Mutating a minibinder against a bacterial UPF0262 family protein

The target is a bacterial UPF0262 family protein: MTIAQIALDDSLNIRLSPEIERERRTAIEDLLHGNDFHCETATAPYNVTLSLAGRAVKFTLKGTEDDAETDFSVALPPFRRLIKDYFIVCESYYKAARRSSHAHIEAIDMGRRALHDEAAALLKTKLAGYGVKTDLPTARRLFTLICVLHIRIIY

The starting binder is: GPLTRRERMRLFRRLPEDDGIHPMFFALYKLLDMSLEEQEEKVERFIENAEELLAELEAESDDPDDDPQVRMIRAQIEFLEEELEEIREEQ

Folding the sequences together gives this model.
């Protein structure tokens, strides 16, 4: 495992309840329990910070065993359709949650998973352009965290 | 047919935890262990926070009725208002 810590640098000052902060921390801990993320130009393990910078997500990698810091930015416009469709799926969940069959809810969830798989594959490709190798499960979880930065959901 | 509140929360518990995008449903599932008074207070706060975000998004959007994020937050608020009504009726 090569990501030692990961943080979302939310400079937009979005306030989250203590319960949602715990759930966000749990999702991050699941990523850290099993990840495959290797940057060719930086020595693992890494402390990773994700921040929203204009129309991009900035990855800042800081080596845990040295003072080396590397950053690069992944442009968001190539993901715009996937993020839009993700909001549409979320709307569908809320509308279906109390009035639809198990089969209908499962169908919506299959669509959500397909969007995540497509986004993970795209993110893996973009990261490779910066000399970063990652597996699809790690890329999928990173995309979820990128959506959290982009979605201002207050709980 | 329609799911009960407990059945809905049980279904949401089965969704993959790594999807991350369903934090509201996971938070609502955890409320079931609280008193109804506590559940009411938490859901009221969720609604207030969502209404604040909605006002910001509507002000920033050129066409709020066709904005996917605005539509998602509106649907979230509607869902939460119905949850709140259910909690109040159980008291």
């Amino acid at each position: 495992m090569t990501i030692a810590q990961i943080a979302l640098d939310d400079s937009l000052n979005i306030r989250l309840s203590p319960e949602i902060e715990r759930e966000r921390r749990t999702a991050i801990e699941d990523l850290l329990h099993g990840n495959d993320f290797h940057c060719e130009t930086a020595t693992a393990p890494y402390n990773v910070t994700l921040s929203l910078a204009g129309r991009a997500v900035k990855f800042t990698l800081k080596g845990t065993e040295d003072d080396a810091e590397t950053d690069f930015s992944v442009a968001l416009p190539p993901f715009r359709r996937l993020i839009k469709d993700y909001f549409i799926v979320c709307e569908s969940y809320y509308k279906a949650a109390r009035r639809s069959s198990h089969a209908h809810i499962e169908a919506i969830d299959m669509g959500r998973r397909a969007l995540h798989d497509e986004a993970a594959a795209l993110l893996k490709t973009k990261l490779a352009g910066y000399g970063v190798k990652t597996d699809l499960p790690t890329a999928r979880r990173l995309f979820t965290l990128i959506c959290v930065l982009h979605i201002r959901i207050i709980y | 047919g329609p799911l009960t509140r407990r059945e809905r929360m049980r279904l949401f518990r089965r969704l993959p935890e790594d999807d991350g995008i369903h934090p509201m449903f996971f938070a609502l599932y955890k409320l079931l262990d609280m008193s109804l008074e506590e559940q009411e207070e938490k859901v009221e706060r969720f609604i207030e926070n969502a209404e604040e975000l909605l006002a910001e998004l509507e002000a920033e959007s050129d066409d709020p009725d066709d904005d996917p994020q605005v539509r998602m937050i509106r649907a979230q608020i509607e869902f939460l208002e119905e949850e709140l009504e259910e909690i109040r009726e159980e008291q």

All structures and binding outcomes here are computed predictions, not measurements.

The first design is L53N+M72S. In the starting binder, our initial reference, Leu53 in helix 3 rests on target Arg152, and Met72 in helix 4 lies against target Phe87, Cys90, Glu91 and Tyr94. So here's the deal: this variant is predicted to bind about the same, and it is not kept. Asn53 meets target Ile14 and hydrogen bonds to the target's Arg15 backbone, while Ser72 only grazes the old patch. A gain may be offsetting a loss.

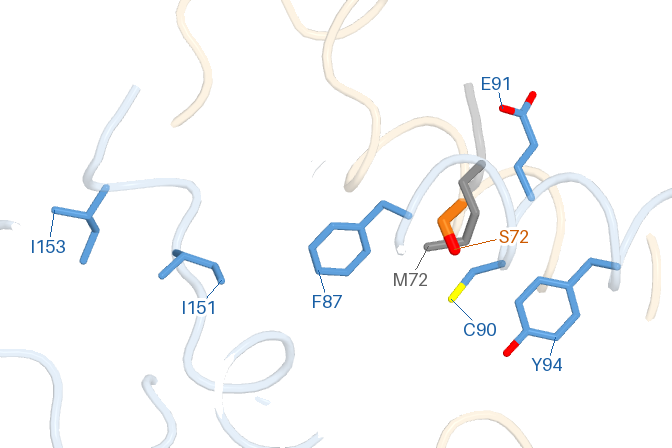
M72S, with the old side chain gray, the new one orange, and target residues including Phe87, Cys90, Glu91 and Tyr94 blue. Only one of the repeated predictions is pictured each time, with dashes for its possible hydrogen bonds; the text goes by what most predictions agree on, which may be fewer bonds.

K42D+L57D changes helix 3, where Lys42 forms a salt bridge with target Glu19 and Leu57 has no lasting target contact. The predicted interface is worse than that of the reference. Neither aspartate holds a contact, and binder Lys30 loses its bridge to target Glu23. Putting an acid where a lysine paired with glutamate probably contributes.

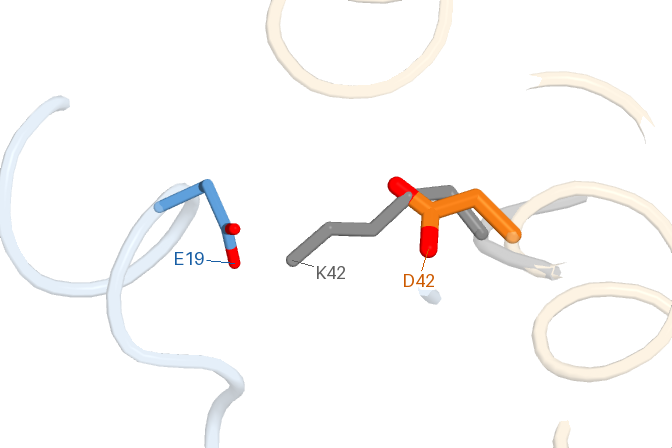
K42D beside target Glu19.

In F26S+F46M, the original Phe26 in helix 2 leans on target Glu23, and Phe46 in helix 3 brushes target Ile154. Introduced into this binder, the pair is a predicted setback for binding. Ser26 hydrogen bonds to Glu23 and Met46 reaches target Glu19, so the contacts don't explain the decline.

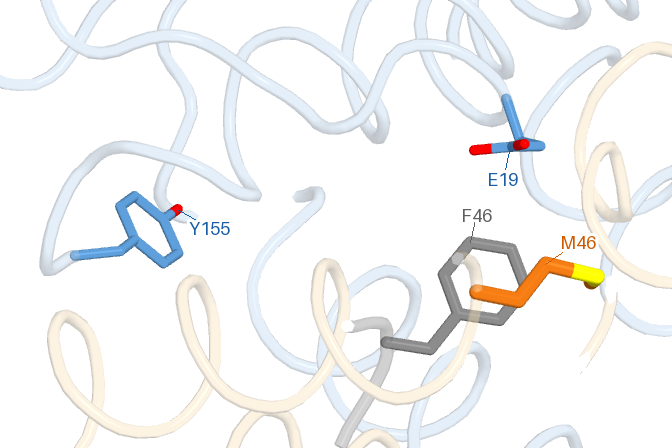
F46M with target Glu19 and Tyr155.

Next the binder is altered by D18L+A75L. Asp18 in helix 1 touches target Arg141, and Ala75 in helix 4 sits against target Glu91 and Lys95. The modelled grip loosens. Leu18 meets target Tyr93, Leu75 adds target Tyr94, and the binder shifts, taking its Leu3 off target His102. The added bulk may not fit the original arrangement.

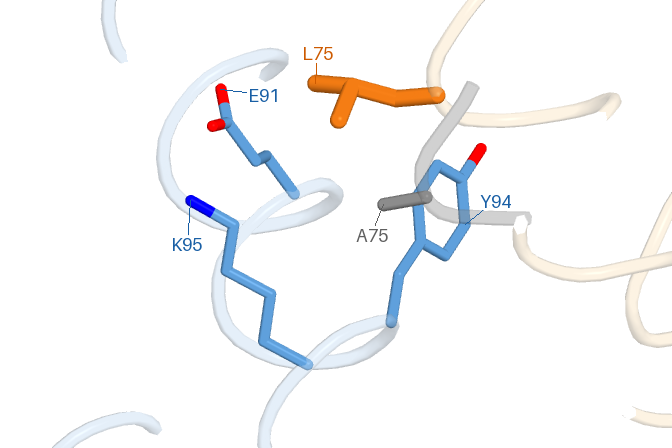
A75L with target Glu91, Tyr94 and Lys95.

D19Q+F79A replaces loop residue Asp19, which skims target Arg112, His116 and Thr144, and Phe79 in helix 4, which covers target Tyr94, Ala97 and Arg98. Introducing them sharply decreases predicted affinity. No reliable bound arrangement emerges. Stripping a large ring from that patch is a plausible cause, though neither mutation is tested alone.

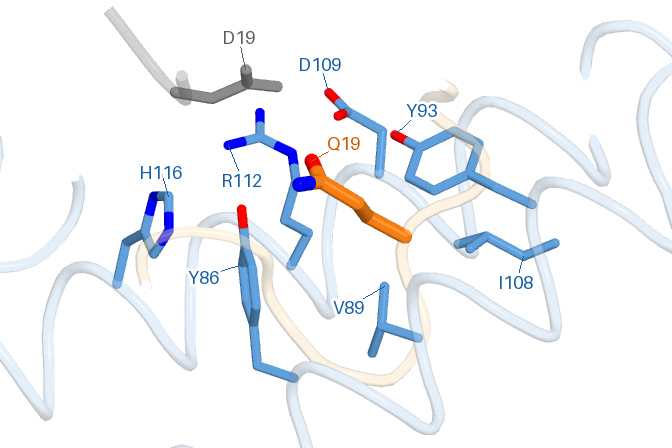
D19Q overlaid on the reference pose, near target Tyr93, Asp109, Arg112 and His116.

K42R+F46A returns to the binder's Lys42, paired with target Glu19, and Phe46, lightly touching target Ile154. This variant is expected to bind far worse. It cannot be placed on the target with confidence. Since arginine preserves the charge, suspicion falls on losing the phenylalanine, which may support the binder's fold, but arginine's different shape could also matter.

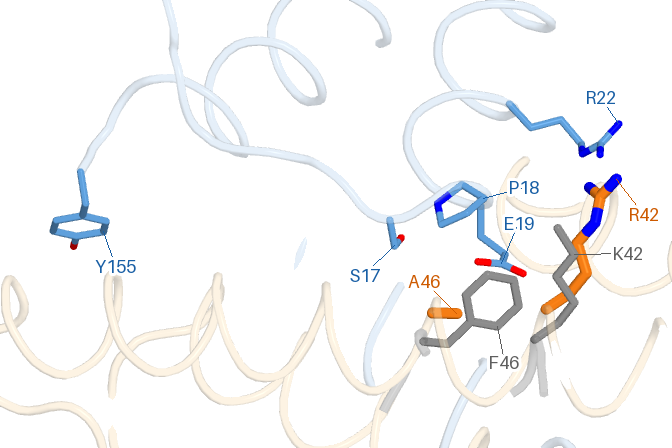
K42R+F46A with target Ser17, Pro18, Glu19, Arg22 and Tyr155.

M72L+E82R alters helix 4, where Met72 occupies the patch around target Phe87 and Glu82 bridges to target Arg98 and Arg99. The computed interface is far worse than the reference's. There is no dependable structure to read, but an arginine facing two target arginines would likely turn attraction into repulsion.

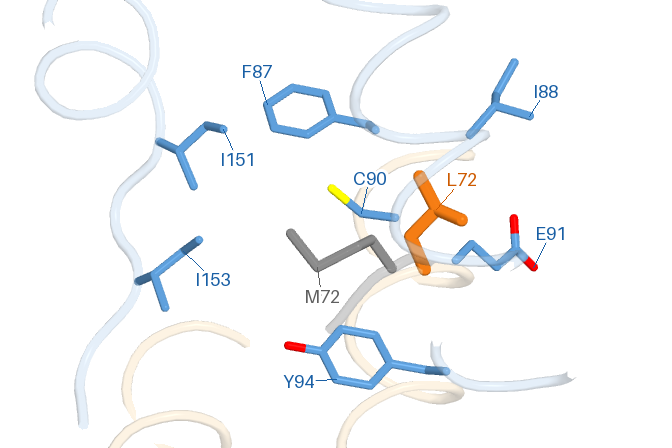
M72L overlaid on the reference pose, near target Phe87, Cys90, Glu91 and Tyr94.

K30R+R71Y changes Lys30 in helix 2, which pairs with target Glu23, and Arg71 in helix 4, which pairs with target Glu91 close to target Lys95. In the model, this is a setback for binding. Arg30 has no stable partner, Tyr71 lies on target Lys84, and the binder repositions. New contacts elsewhere apparently fail to repay the lost salt bridges.

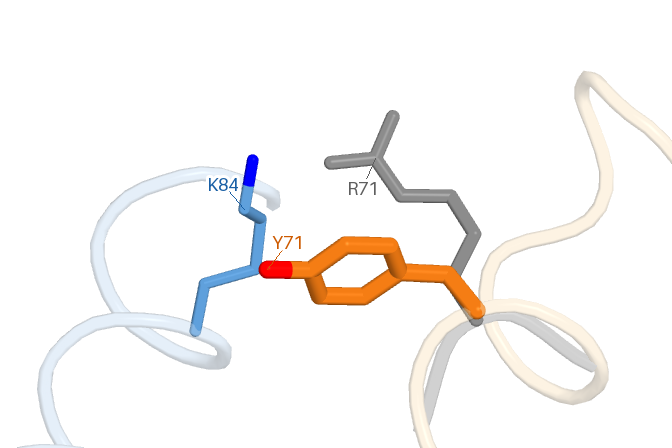
R71Y beside target Lys84, with the old binder overlaid on the new pose.

With F12K+I21F, the binder changes at Phe12 in helix 1, which contacts target Ala97, and loop residue Ile21, which just reaches target Tyr86 and Arg112. Its predicted grip is greatly loosened. The placement becomes uncertain, so the cause is a guess: lysine may suit a nonpolar contact poorly, or phenylalanine may crowd the loop.

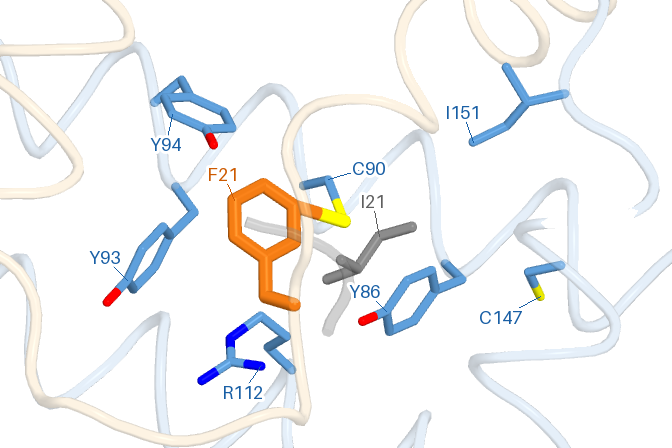
I21F with target residues including Tyr86, Cys90, Tyr93 and Arg112.

F26G+Q76E replaces Phe26, lying against target Glu23, and Gln76 in helix 4, which touches and hydrogen bonds to target Tyr94. Introducing them increases predicted affinity, and this design becomes the reference. Gly26 hardly meets Glu23, while Glu76 keeps both interactions with Tyr94. Binder Asp19, Pro23 and Phe46 now settle against target His116, Glu23 and Glu19, respectively. Removing the ring may let helix 2 sit closer, and a carboxylate may accept the tyrosine's hydrogen bond more strongly, but the two effects can't be separated.

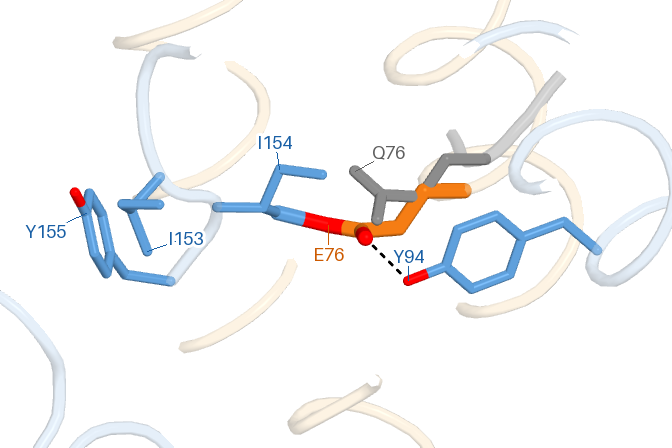
Q76E with target Tyr94, Ile153, Ile154 and Tyr155.

On that background comes P16A+Q69E. Pro16 in helix 1 makes no regular target contact, and Gln69 in helix 4 rests on target Phe87. Here's the deal with this variant: it is predicted to bind better, so both mutations join the reference. Ala16 still has no partner and Glu69 stays on Phe87. Elsewhere, binder Leu15 reaches target Arg112 and binder Asp19 hydrogen bonds to target His116, although some other contacts disappear. Replacing a rigid proline may let the neighboring loop adjust; the mutated residues' own contacts offer no explanation.

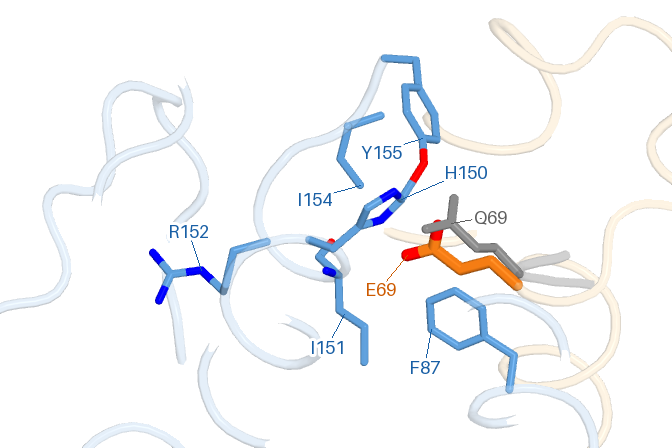
Q69E with target residues including Phe87, Ile151 and Arg152.

R14K+R71E involves Arg14 in helix 1, bridged to target Asp109 near target Arg112 and Arg113, and Arg71, bridged to target Glu91. The predicted interface is much poorer than the reference's. No trustworthy pose results. Glu71 would probably repel Glu91, and the shorter lysine may reach Asp109 less well.

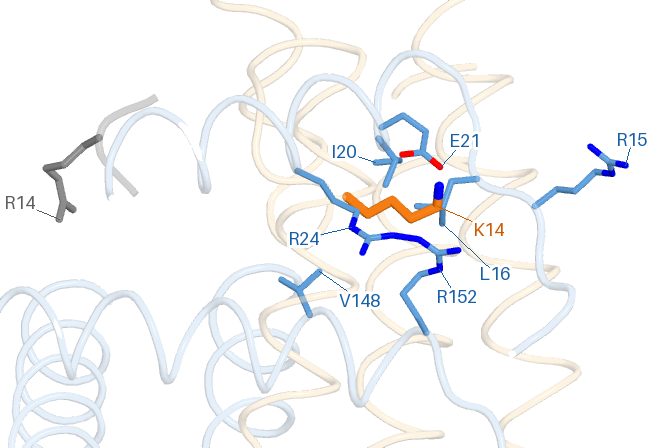
R14K overlaid on the reference pose, with target residues including Arg15, Ile20, Glu21 and Arg24.

M72F+E82D revisits Met72, now on target Phe87, Cys90 and Glu91, and Glu82, paired with target Arg98 and Arg99. The change is predicted to be neutral for binding, and the reference stays. Phe72 trades Glu91 for target Tyr94, while Asp82 keeps the Arg98 bridge and adds a backbone hydrogen bond there but loses Arg99. Set beside E82R, this suggests that charge matters more than length at position 82.

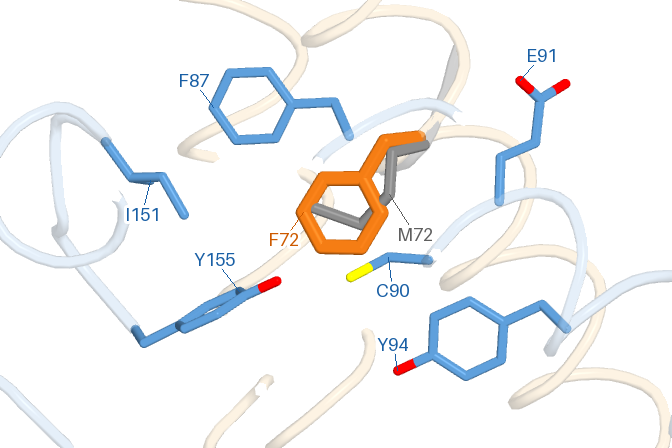
M72F with target residues including Phe87, Cys90, Glu91 and Tyr94.

The binder is then altered by L53M+E83D. Leu53 has no persistent target contact in this reference, while Glu83 in helix 4 lies against target Arg98 and forms a salt bridge with it. The computed grip becomes far looser. The binder moves, and neither new residue holds on to the target. Aspartate may be too short to reach Arg98 from here, though Met53 could contribute too.

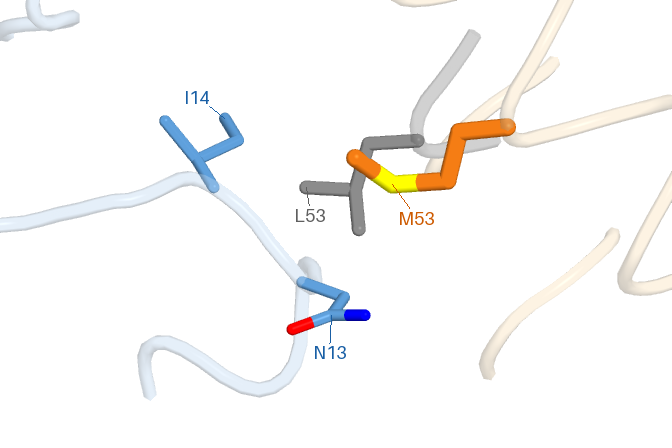
L53M near target Asn13 and Ile14, with the old binder overlaid on the new pose.

L3Y+A27Y changes Leu3 in the opening loop, which sits on target His102 and Ile105, and Ala27 in helix 2, which grazes target Glu19, Ile20 and Glu23. Introducing the tyrosines decreases expected affinity. Tyr3 keeps the same partners, and Tyr27 meets Glu23 and hydrogen bonds to the Ile20 backbone. However, binder Asp19 and His22 lose their hydrogen bonds to target His116 and Tyr94, so accommodating the rings may disturb that loop.

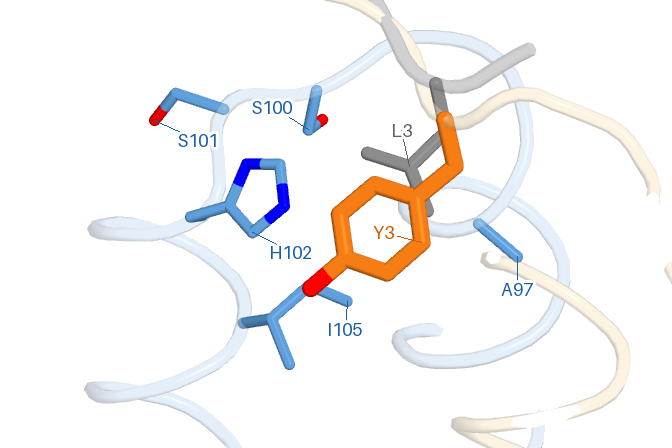
L3Y with target residues including Ala97, His102 and Ile105.

G26S+K42E replaces Gly26, scarcely touching target Glu23, and Lys42, still bridged to target Glu19. This variant is predicted to bind worse. Ser26 hydrogen bonds to Glu23, but Glu42 puts a negative charge beside Glu19. Repulsion is a likely reason and agrees with K42D, although both designs containing Ser26 also decline.

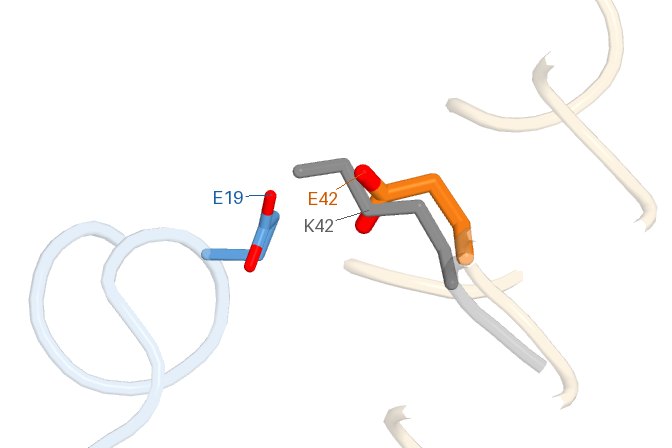
K42E beside target Glu19.

P68L+E76W alters helix 4, where Pro68 contacts target Lys84 and Phe87, and Glu76 hydrogen bonds to target Tyr94. The modelled interface is far worse than that of the reference. Leu68 exchanges Phe87 for target Ile88, and Trp76 touches Tyr94 without the hydrogen bond. The binder's loop also loses hydrogen bonds to target Tyr86 and His116. The bulky indole may disrupt these polar contacts, or removing proline may alter the start of the helix.

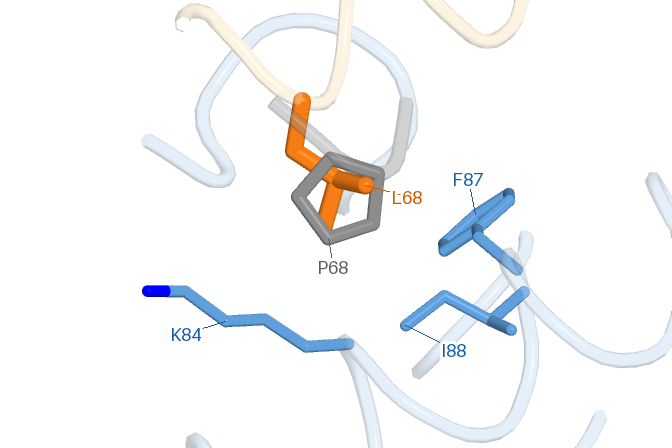
P68L with target Lys84, Phe87 and Ile88.

The best design overall carries P16A+F26G+Q69E+Q76E, has a confidently modelled interface, and is predicted to bind far better than the start: GPLTRRERMRLFRRLAEDDGIHPMFGALYKLLDMSLEEQEEKVERFIENAEELLAELEAESDDPDDDPEVRMIRAEIEFLEEELEEIREEQ

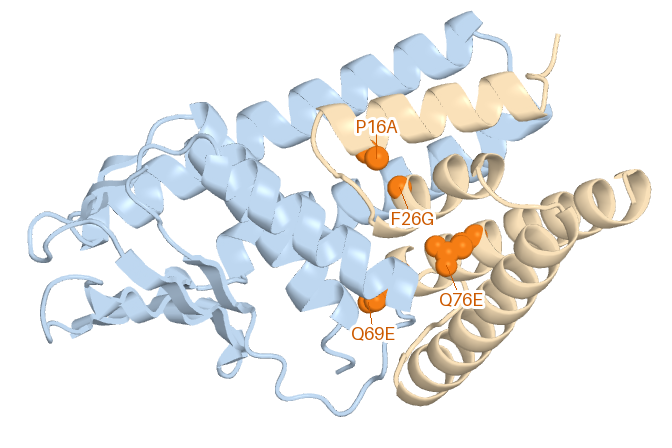
The whole final complex, with the target pale blue, the binder pale orange, and side chains that differ from the start as orange spheres.

The predictions favor a binder whose helix 4 complements the target's surface from Lys84 to Arg99. That means acids at binder positions 78, 82, 83 and 86 facing target Arg98 and Arg99, preferably with glutamate's reach at 83, and Arg71 facing target Glu91. Around target Tyr94, they favor a ring at binder position 79 and a hydrogen bond acceptor such as glutamate at 76. Position 72 looks more tolerant, since serine and phenylalanine both appear in neutral designs.

Elsewhere, the favored binder pairs its Arg14, Lys30 and Lys42 with target Asp109, Glu23 and Glu19. It keeps Phe46, has small residues at 16 and 26, and holds its Asp19 to His22 loop against target Tyr86, Tyr94 and His116. Because mutations come in pairs, each preference is an inference. On that basis, the predictions argue against reversing charges in salt bridges, cutting binder Phe46 or Phe79 down to alanine, and adding bulk at positions 21, 27, 75 or 76.